# Reading a minibinder's interface with a DNA repair methyltransferase

The target is a methylated-DNA--[protein]-cysteine S-methyltransferase from Alteromonadaceae, a type of enzyme that repairs alkylated DNA. Its binding site spans strands, loops and a helix.

Target sequence: MNLVAQALLDSPVGRIAIFDNGKHLTAIDIFPGDINYRQDNTTNLTQHIVEQLRAYFSKSASKACDLSEIPIKPKGTEFQQSVWQLMQAIPCGSSWTYGEMASQLETSPRAIGGACRRNPIPIVVPCHRVVAASGIGGYSGQWKAGKRVDVKQWLLAHEKQRLIST

Starting minibinder, 63 residues: MTKEDMEPPYDTFWARYSHLMTDEQVERFMAIDANPNSTVEDMKDIVREISKQNGLEPSFLDQ

Predicted structure:
């Protein structure tokens, strides 16, 4: 496989591949390192996205939790797009339940969960901020096989710690 | 074995390929994803199309 990513970076949640078209961020892959991405076609937008993500993962950057200035264009159905757009209203350090999301969009919690699994831009489109009523639950991405919950938990804890530090 | 049992909790196929899909390919992917009778071959057809459209090596289709 010779897929091209515009950037590759290491993070506390795994290796990250960034895909953009020069005008919009289109996908992020959080991967365990068994994928051989080739880095090419880096643009000024790519550099901006990398800077914002590095600031997000930094403990010292107070505003970087808000990645909403990054222009995005995720592929998906109109329903999926509406779910992802609603996710972006969840404040950094907060979470909403699948039920609350479902009520807003007049759908079922299971349909919200399906859209979460198909989020092509994790972290920036914050599916990790959508949780089960009983706690963390659901999926937000995979760092290693069987570790999706650990990534979601890490991101939530990271965001809460940053709010305390501000 | 179900689709849930065969996939990691996070579907990396979608993460890798969704940005390369046309709107028609997205609709086909979602229809396959929702259909419990769908097969790996249905998904391979989409991967073949994306590979051809983007000049990608189709080597992983040989698995």
């Amino acid at each position: 496989m010779n897929l091209v990513a515009q950037a590759l970076l290491d993070s506390p949640v795994g290796r990250i591949a960034i895909f953009d078209n020069g005008k919009h961020l289109t996908a992020i892959d959080i991967f365990p390192g068994d994928i051989n991405y080739r880095q090419d076609n880096t643009t000024n937008l790519t550099q901006h996205i990398v800077e914002q993500l590095r600031a997000y993962f930094s403990k010292s950057a107070s505003k970087a939790c808000d990645l909403s200035e990054i222009p995005i264009k995720p592929k998906g159905t109109e329903f999926q797009q509406s779910v992802w757009q609603l996710m972006q209203a969840i404040p950094c350090g907060s979470s909403w339940t699948y039920g609350e999301m479902a009520s807003q969009l007049e759908t079922s919690p299971r349909a919200i969960g399906g859209a979460c699994r198909r989020n092509p831009i994790p972290i920036v489109v914050p599916c990790h901020r959508v949780v089960a009523a009983s706690g963390i639950g659901g999926y937000s991405g995979q760092w290693k096989a069987g570790k999706r919950v650990d990534v979601k938990q890490w991101l939530l804890a990271h965001e809460k710690q940053r709010l305390i530090s501000t | 074995m179900t689709k849930e049992d065969m996939e990691p909790p996070y579907d990396t196929f979608w993460a890798r390929y969704s940005h390369l899909m046309t709107d028609e390919q997205v609709e086909r992917f979602m229809a396959i994803d929702a259909n419990p009778n769908s097969t790996v071959e249905d998904m391979k057809d989409i991967v073949r199309e994306i590979s051809k459209q983007n000049g990608l090596e189709p080597s992983f289709l040989d698995q």

Every structure and binding outcome here is a computational prediction, with no assay behind it. Each variant is compared with the running best, initially the starting design. Mutations are always in the binder, and target residues are labelled as such.

## The helices facing target R118

Problem: Characterise the predicted binding outcome of L20→G with F29→M. L20 grazes target L3, and F29 rests against target R118.

Solution: Impaired binding is predicted, with no reliable placement. Glycine may loosen helix 1, while methionine removes a flat ring from beside the arginine.

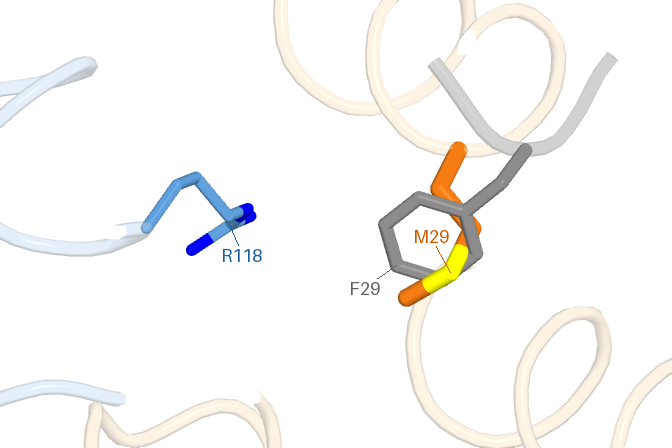
F29→M near target R118, with the old side chain gray, the new one orange and target residues blue. In every panel, a dashed line is a polar contact in that particular model; the description keeps to bonds found in a majority of the models.

Problem: What is the expected affinity change for D11→K, R16→M and S18→D? D11 and R16 form salt bridges with target R118 and D29 respectively. S18 brushes target K75 and P120.

Solution: A predicted decrease, with the docking left uncertain. Reversing one charge and erasing another probably breaks both bridges.

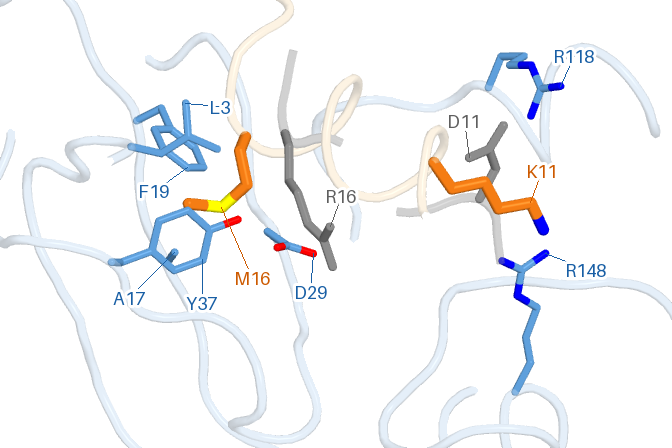
R16→M and D11→K overlaid on the earlier pose, near target D29 and R118.

Problem: Can I order P9→M, M21→H and F29→Q without worrying about losing binding? P9 skims target R117, M21's backbone hydrogen-bonds to target K75, and F29 meets target R118.

Solution: No, predicted binding drops, and no clear pose emerges. Both variants lacking F29 lose ground, though neither isolates it.

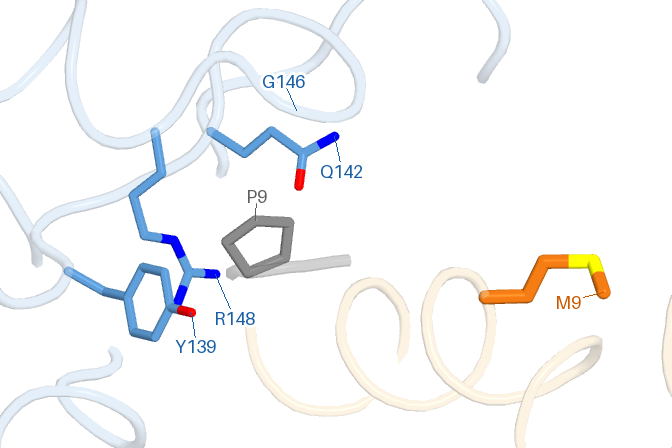
P9→M overlaid on the earlier pose, near target Q142 and R148.

## The loop beside target K75

Problem: Characterise the predicted binding outcome of M21→S with I46→V. M21 holds target K75 through its backbone, while I46 makes no lasting target contact.

Solution: Improved binding is predicted, making this the running best. S21 keeps the backbone bond, and V46 stays off the interface. T12, A15 and M30 gain contact with target D29, P120 and T77 respectively, while W14 loses its hydrogen bond to the backbone of target R118. Smaller side chains may let the binder settle differently.

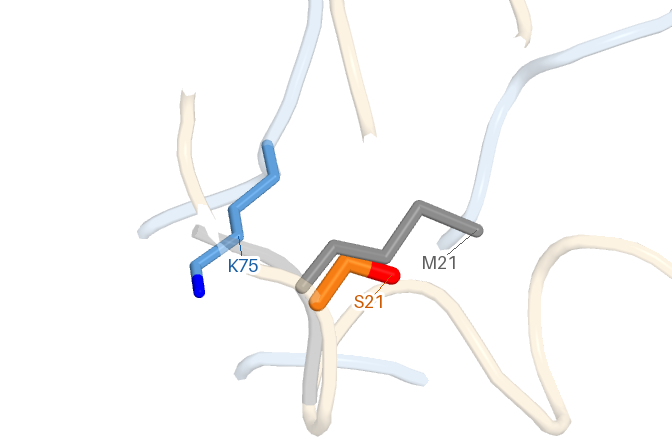
M21→S beside target K75.

## Helix 1 and the target's strands

Problem: What is the expected affinity change for E4→K, Y10→H and Y17→H? Only Y17 reaches the target, lightly, at its L3.

Solution: A predicted decrease, without a dependable pose. Such sparse contacts do not explain it.

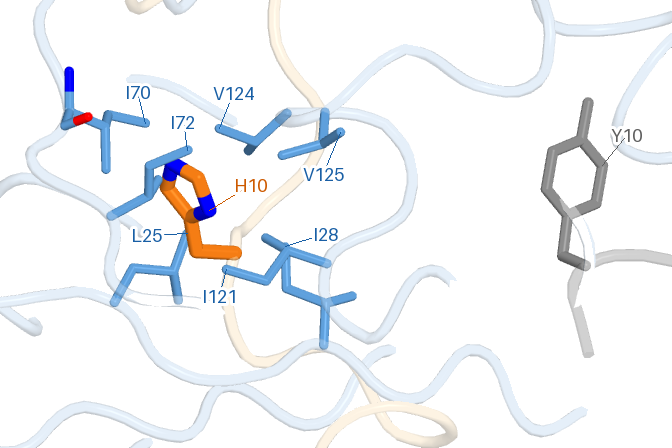
Y10→H overlaid on the earlier pose, near target I121 and V124.

Problem: Can I order Y10→Q, T12→L and N54→D without risking binding? T12 hydrogen-bonds to target D29 and the backbone of target I30. N54 grazes target M1, and Y10 has no stable partner.

Solution: No, predicted binding falls sharply, and placement is unresolved. Leucine lacks threonine's hydroxyl and may crowd the strand.

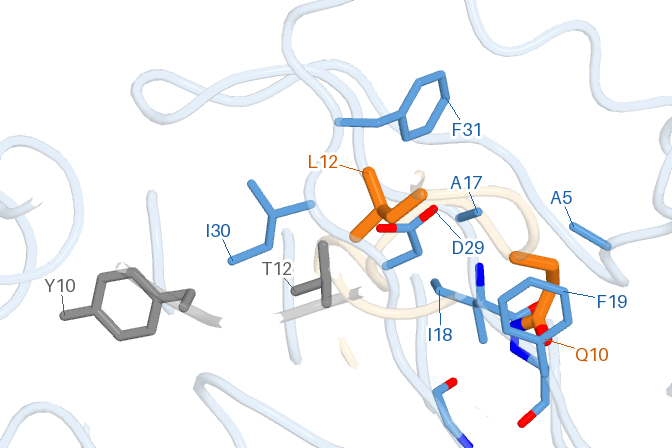
T12→L and Y10→Q overlaid on the earlier pose, near target D29 and I30.

Problem: Characterise the predicted binding outcome of K3→Q, Y10→R and L56→M. L56 nestles against target M1 and L3, while the others lack consistent contacts.

Solution: Severely impaired binding is predicted, with no convincing complex. R10 adds positive charge near target arginines, and flexible methionine may fit less snugly than leucine.

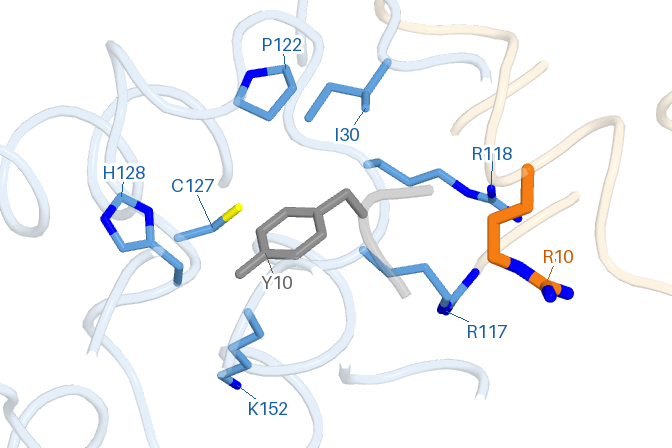
Y10→R overlaid on the earlier pose, near target R117 and R118.

Problem: What is the expected affinity change for P9→D, T12→S and H19→Q? P9 brushes target R148, T12 hydrogen-bonds to target D29 and I30, and H19 lies against target F19 and A27.

Solution: A large predicted decrease, with no trustworthy pose. Serine keeps the hydroxyl, so losing threonine's methyl or histidine's ring may matter, as may the added charge.

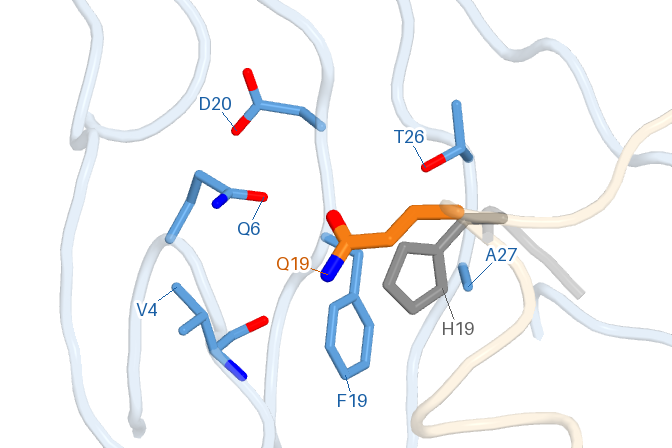
H19→Q overlaid on the earlier pose, near target F19, T26 and A27.

## Helix 2 and the binder's tail

Problem: Can I order M30→S, I32→L and E57→S without sacrificing binding? M30 touches target T77, Q80 and R118. E57 shares a backbone hydrogen bond with target M1, and I32 has no regular partner.

Solution: Yes, predicted binding improves, and this becomes the running best. S30 hydrogen-bonds to target Q80, S57 keeps the backbone bond, and L32 remains unengaged. T12 no longer leans on target D29. A small polar residue may suit position 30, though credit cannot be separated.

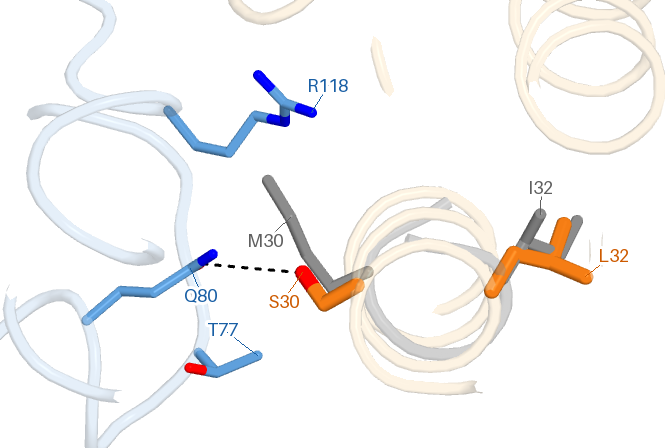
M30→S and I32→L, with target T77, Q80 and R118.

Problem: Characterise the predicted binding outcome of R16→I with S57→D. R16 forms a salt bridge with target D29 and touches target L3 and I35. S57 holds target M1, backbone to backbone.

Solution: Greatly impaired binding is predicted. The binder shifts, I16 retains only target L3, and D57 disengages. Links from E4, Y17 and S30 to target R110, L3 and Q80 also go. Isoleucine cannot pair with aspartate, a likely contributor.

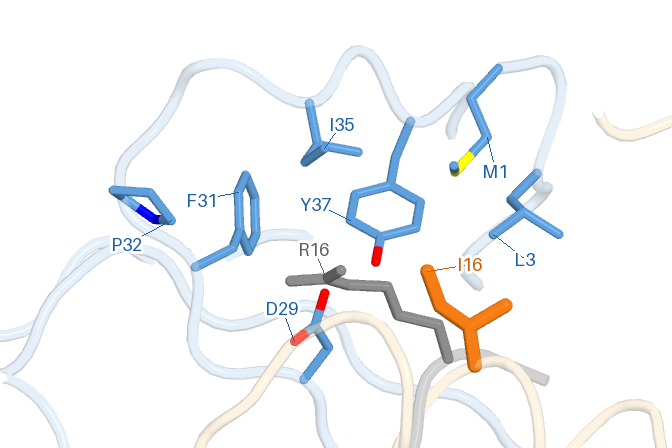
R16→I near target L3, D29 and I35.

Problem: What is the expected affinity change for D33→A with S57→R? D33 forms a salt bridge with target R118, and S57's backbone bonds to target M1.

Solution: A steep predicted decrease, with docking in doubt. Removing an acid and adding a base plausibly suits this arginine-bearing site poorly.

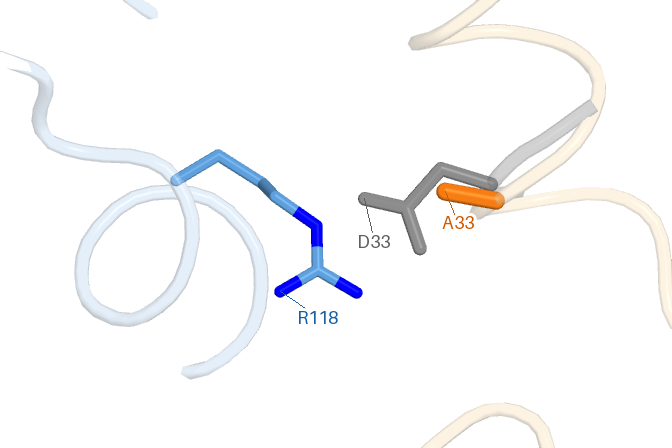
D33→A overlaid on the earlier pose, beside target R118.

## Helix 1 and its neighbouring contacts

Problem: Can I order K3→L, E7→P and P8→A and expect to keep binding? K3 skims target R118, P8 skims target R117, and E7 has no settled contact.

Solution: No, predicted binding drops heavily. The pose moves, leaving L3 and A8 unengaged and P7 brushing target Y98, G113 and R117. E4 loses target R110, and S57 loses target M1. Relocating a proline may distort helix 1.

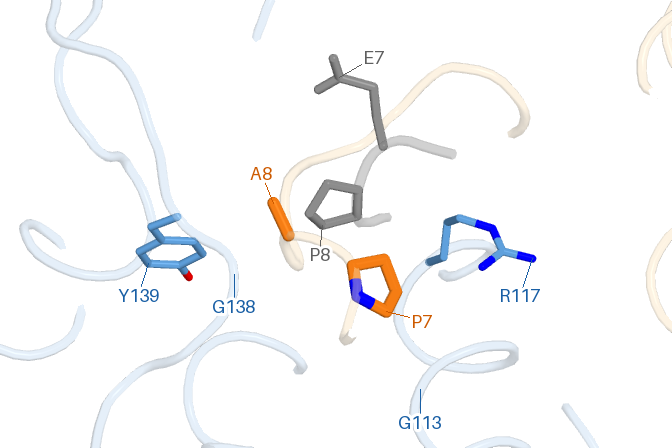
E7→P and P8→A near target G113 and R117, with the old binder overlaid on the new pose.

Problem: Characterise the predicted binding outcome of Y10→W, S18→Q and H19→F. Y10 now rests on target P122, S18 grazes target K75 and P120, and H19 meets target F19.

Solution: Impaired binding is predicted, despite new contacts. Q18 hydrogen-bonds to the backbone of target K75, binder F19 extends to target T26 and A27, and E7 pairs with target R117. However, the pose shifts, W10 disengages, and E4 and Y17 lose target R110 and L3. The bulkier residues may displace the helix.

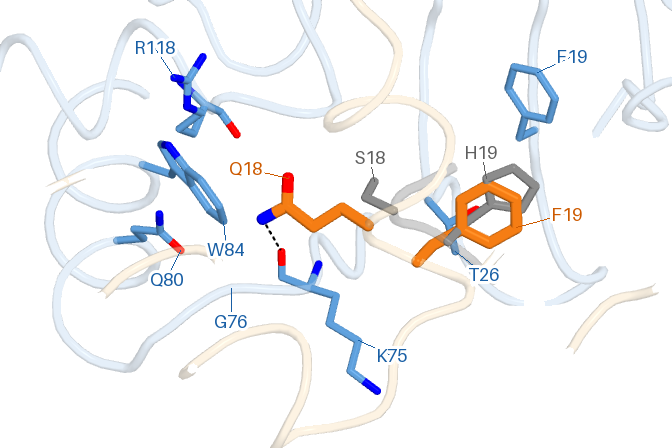
H19→F and S18→Q near target F19, T26 and K75.

Problem: What is the expected affinity change for S18→H, S30→R and L56→F? S18 brushes target K75 and P120, S30 hydrogen-bonds to target Q80, and L56 sits against target L3.

Solution: A large predicted decrease, with no credible placement. All three side chains grow, suggesting crowding, and R30 may repel target R118.

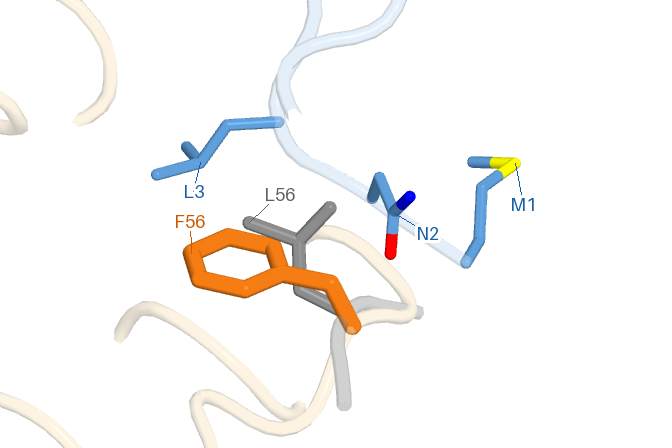
L56→F overlaid on the earlier pose, near target M1, N2 and L3.

Problem: Can I order D5→E, P9→V and Y10→F without weakening binding? Y10 contacts target P122, while D5 and P9 have no persistent partners.

Solution: Yes, predicted binding improves greatly, giving a new running best. E5 and V9 stay unengaged, and F10 only grazes target R118. The pose shifts so that E7 and D11 both form salt bridges with target R117, while E4, S30 and S57 lose their bonds to target R110, Q80 and M1. Repositioning helix 1 probably explains the gain, but no mutation earns sole credit.

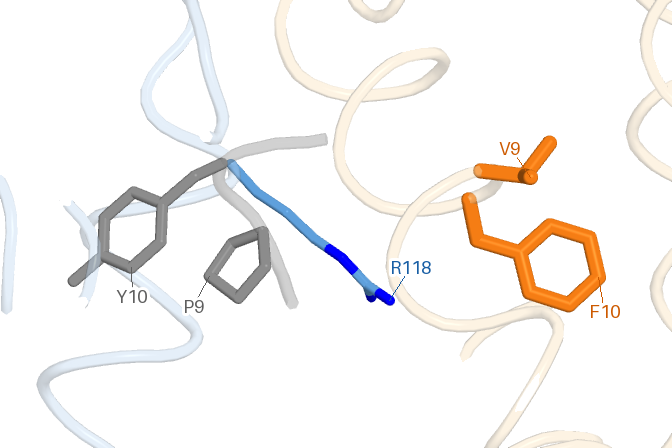
Y10→F and P9→V with target R118, the old binder overlaid on the new pose.

## Helix 3 and the flanking loops

Problem: Characterise the predicted binding outcome of N37→D, D45→E and D62→N. None of these residues holds a target contact.

Solution: Essentially unchanged binding is predicted, so the running best stays. The replacements also remain unengaged, which probably explains the tolerance.

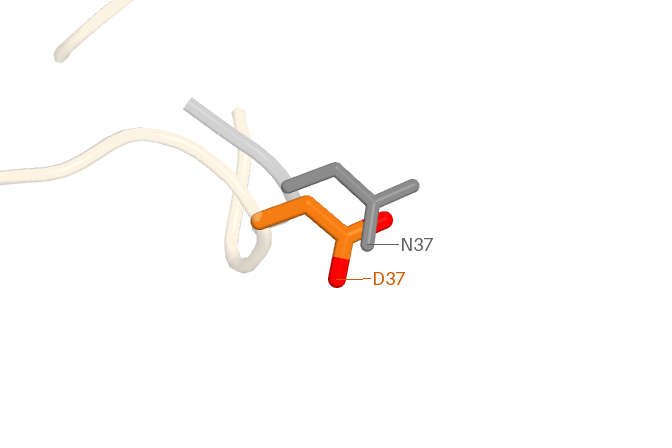
N37→D, with no target residue close enough to draw.

## What this target wants

The best design carries D5→E, P9→V, Y10→F, M21→S, M30→S, I32→L, I46→V and E57→S. Its modelled interface is confident, and its predicted binding far exceeds the starting design's.

Final sequence: MTKEEMEPVFDTFWARYSHLSTDEQVERFSALDANPNSTVEDMKDVVREISKQNGLSPSFLDQ

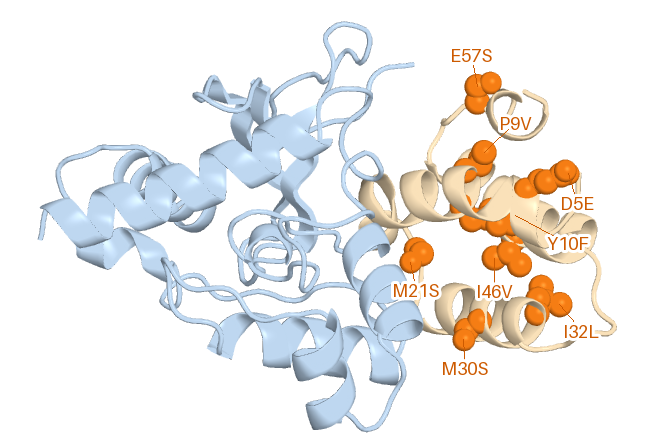
The final complex, with the target pale blue, the binder pale orange and side chains that differ from the start as orange spheres.

The predictions favor complementary charges: acidic E7 and D11 at target R117, D11 also at target R118, D23 at target K75, and basic R16 at target D29.

They favor close packing around those bridges: W14 and small A15 against target R118, H19's ring on target F19, T26 and A27, V26 along target K75 to T77, and hydrophobic Y17 and L56 at target L3. Position 21 holds target K75 through its backbone, for which serine suffices.

Since mutations always come in groups, the cautions are tentative. The predictions argue against replacing T12, R16 or F29, removing the acids at 11 and 33, enlarging S18 or L56, and putting arginine at 10, 30 or 57.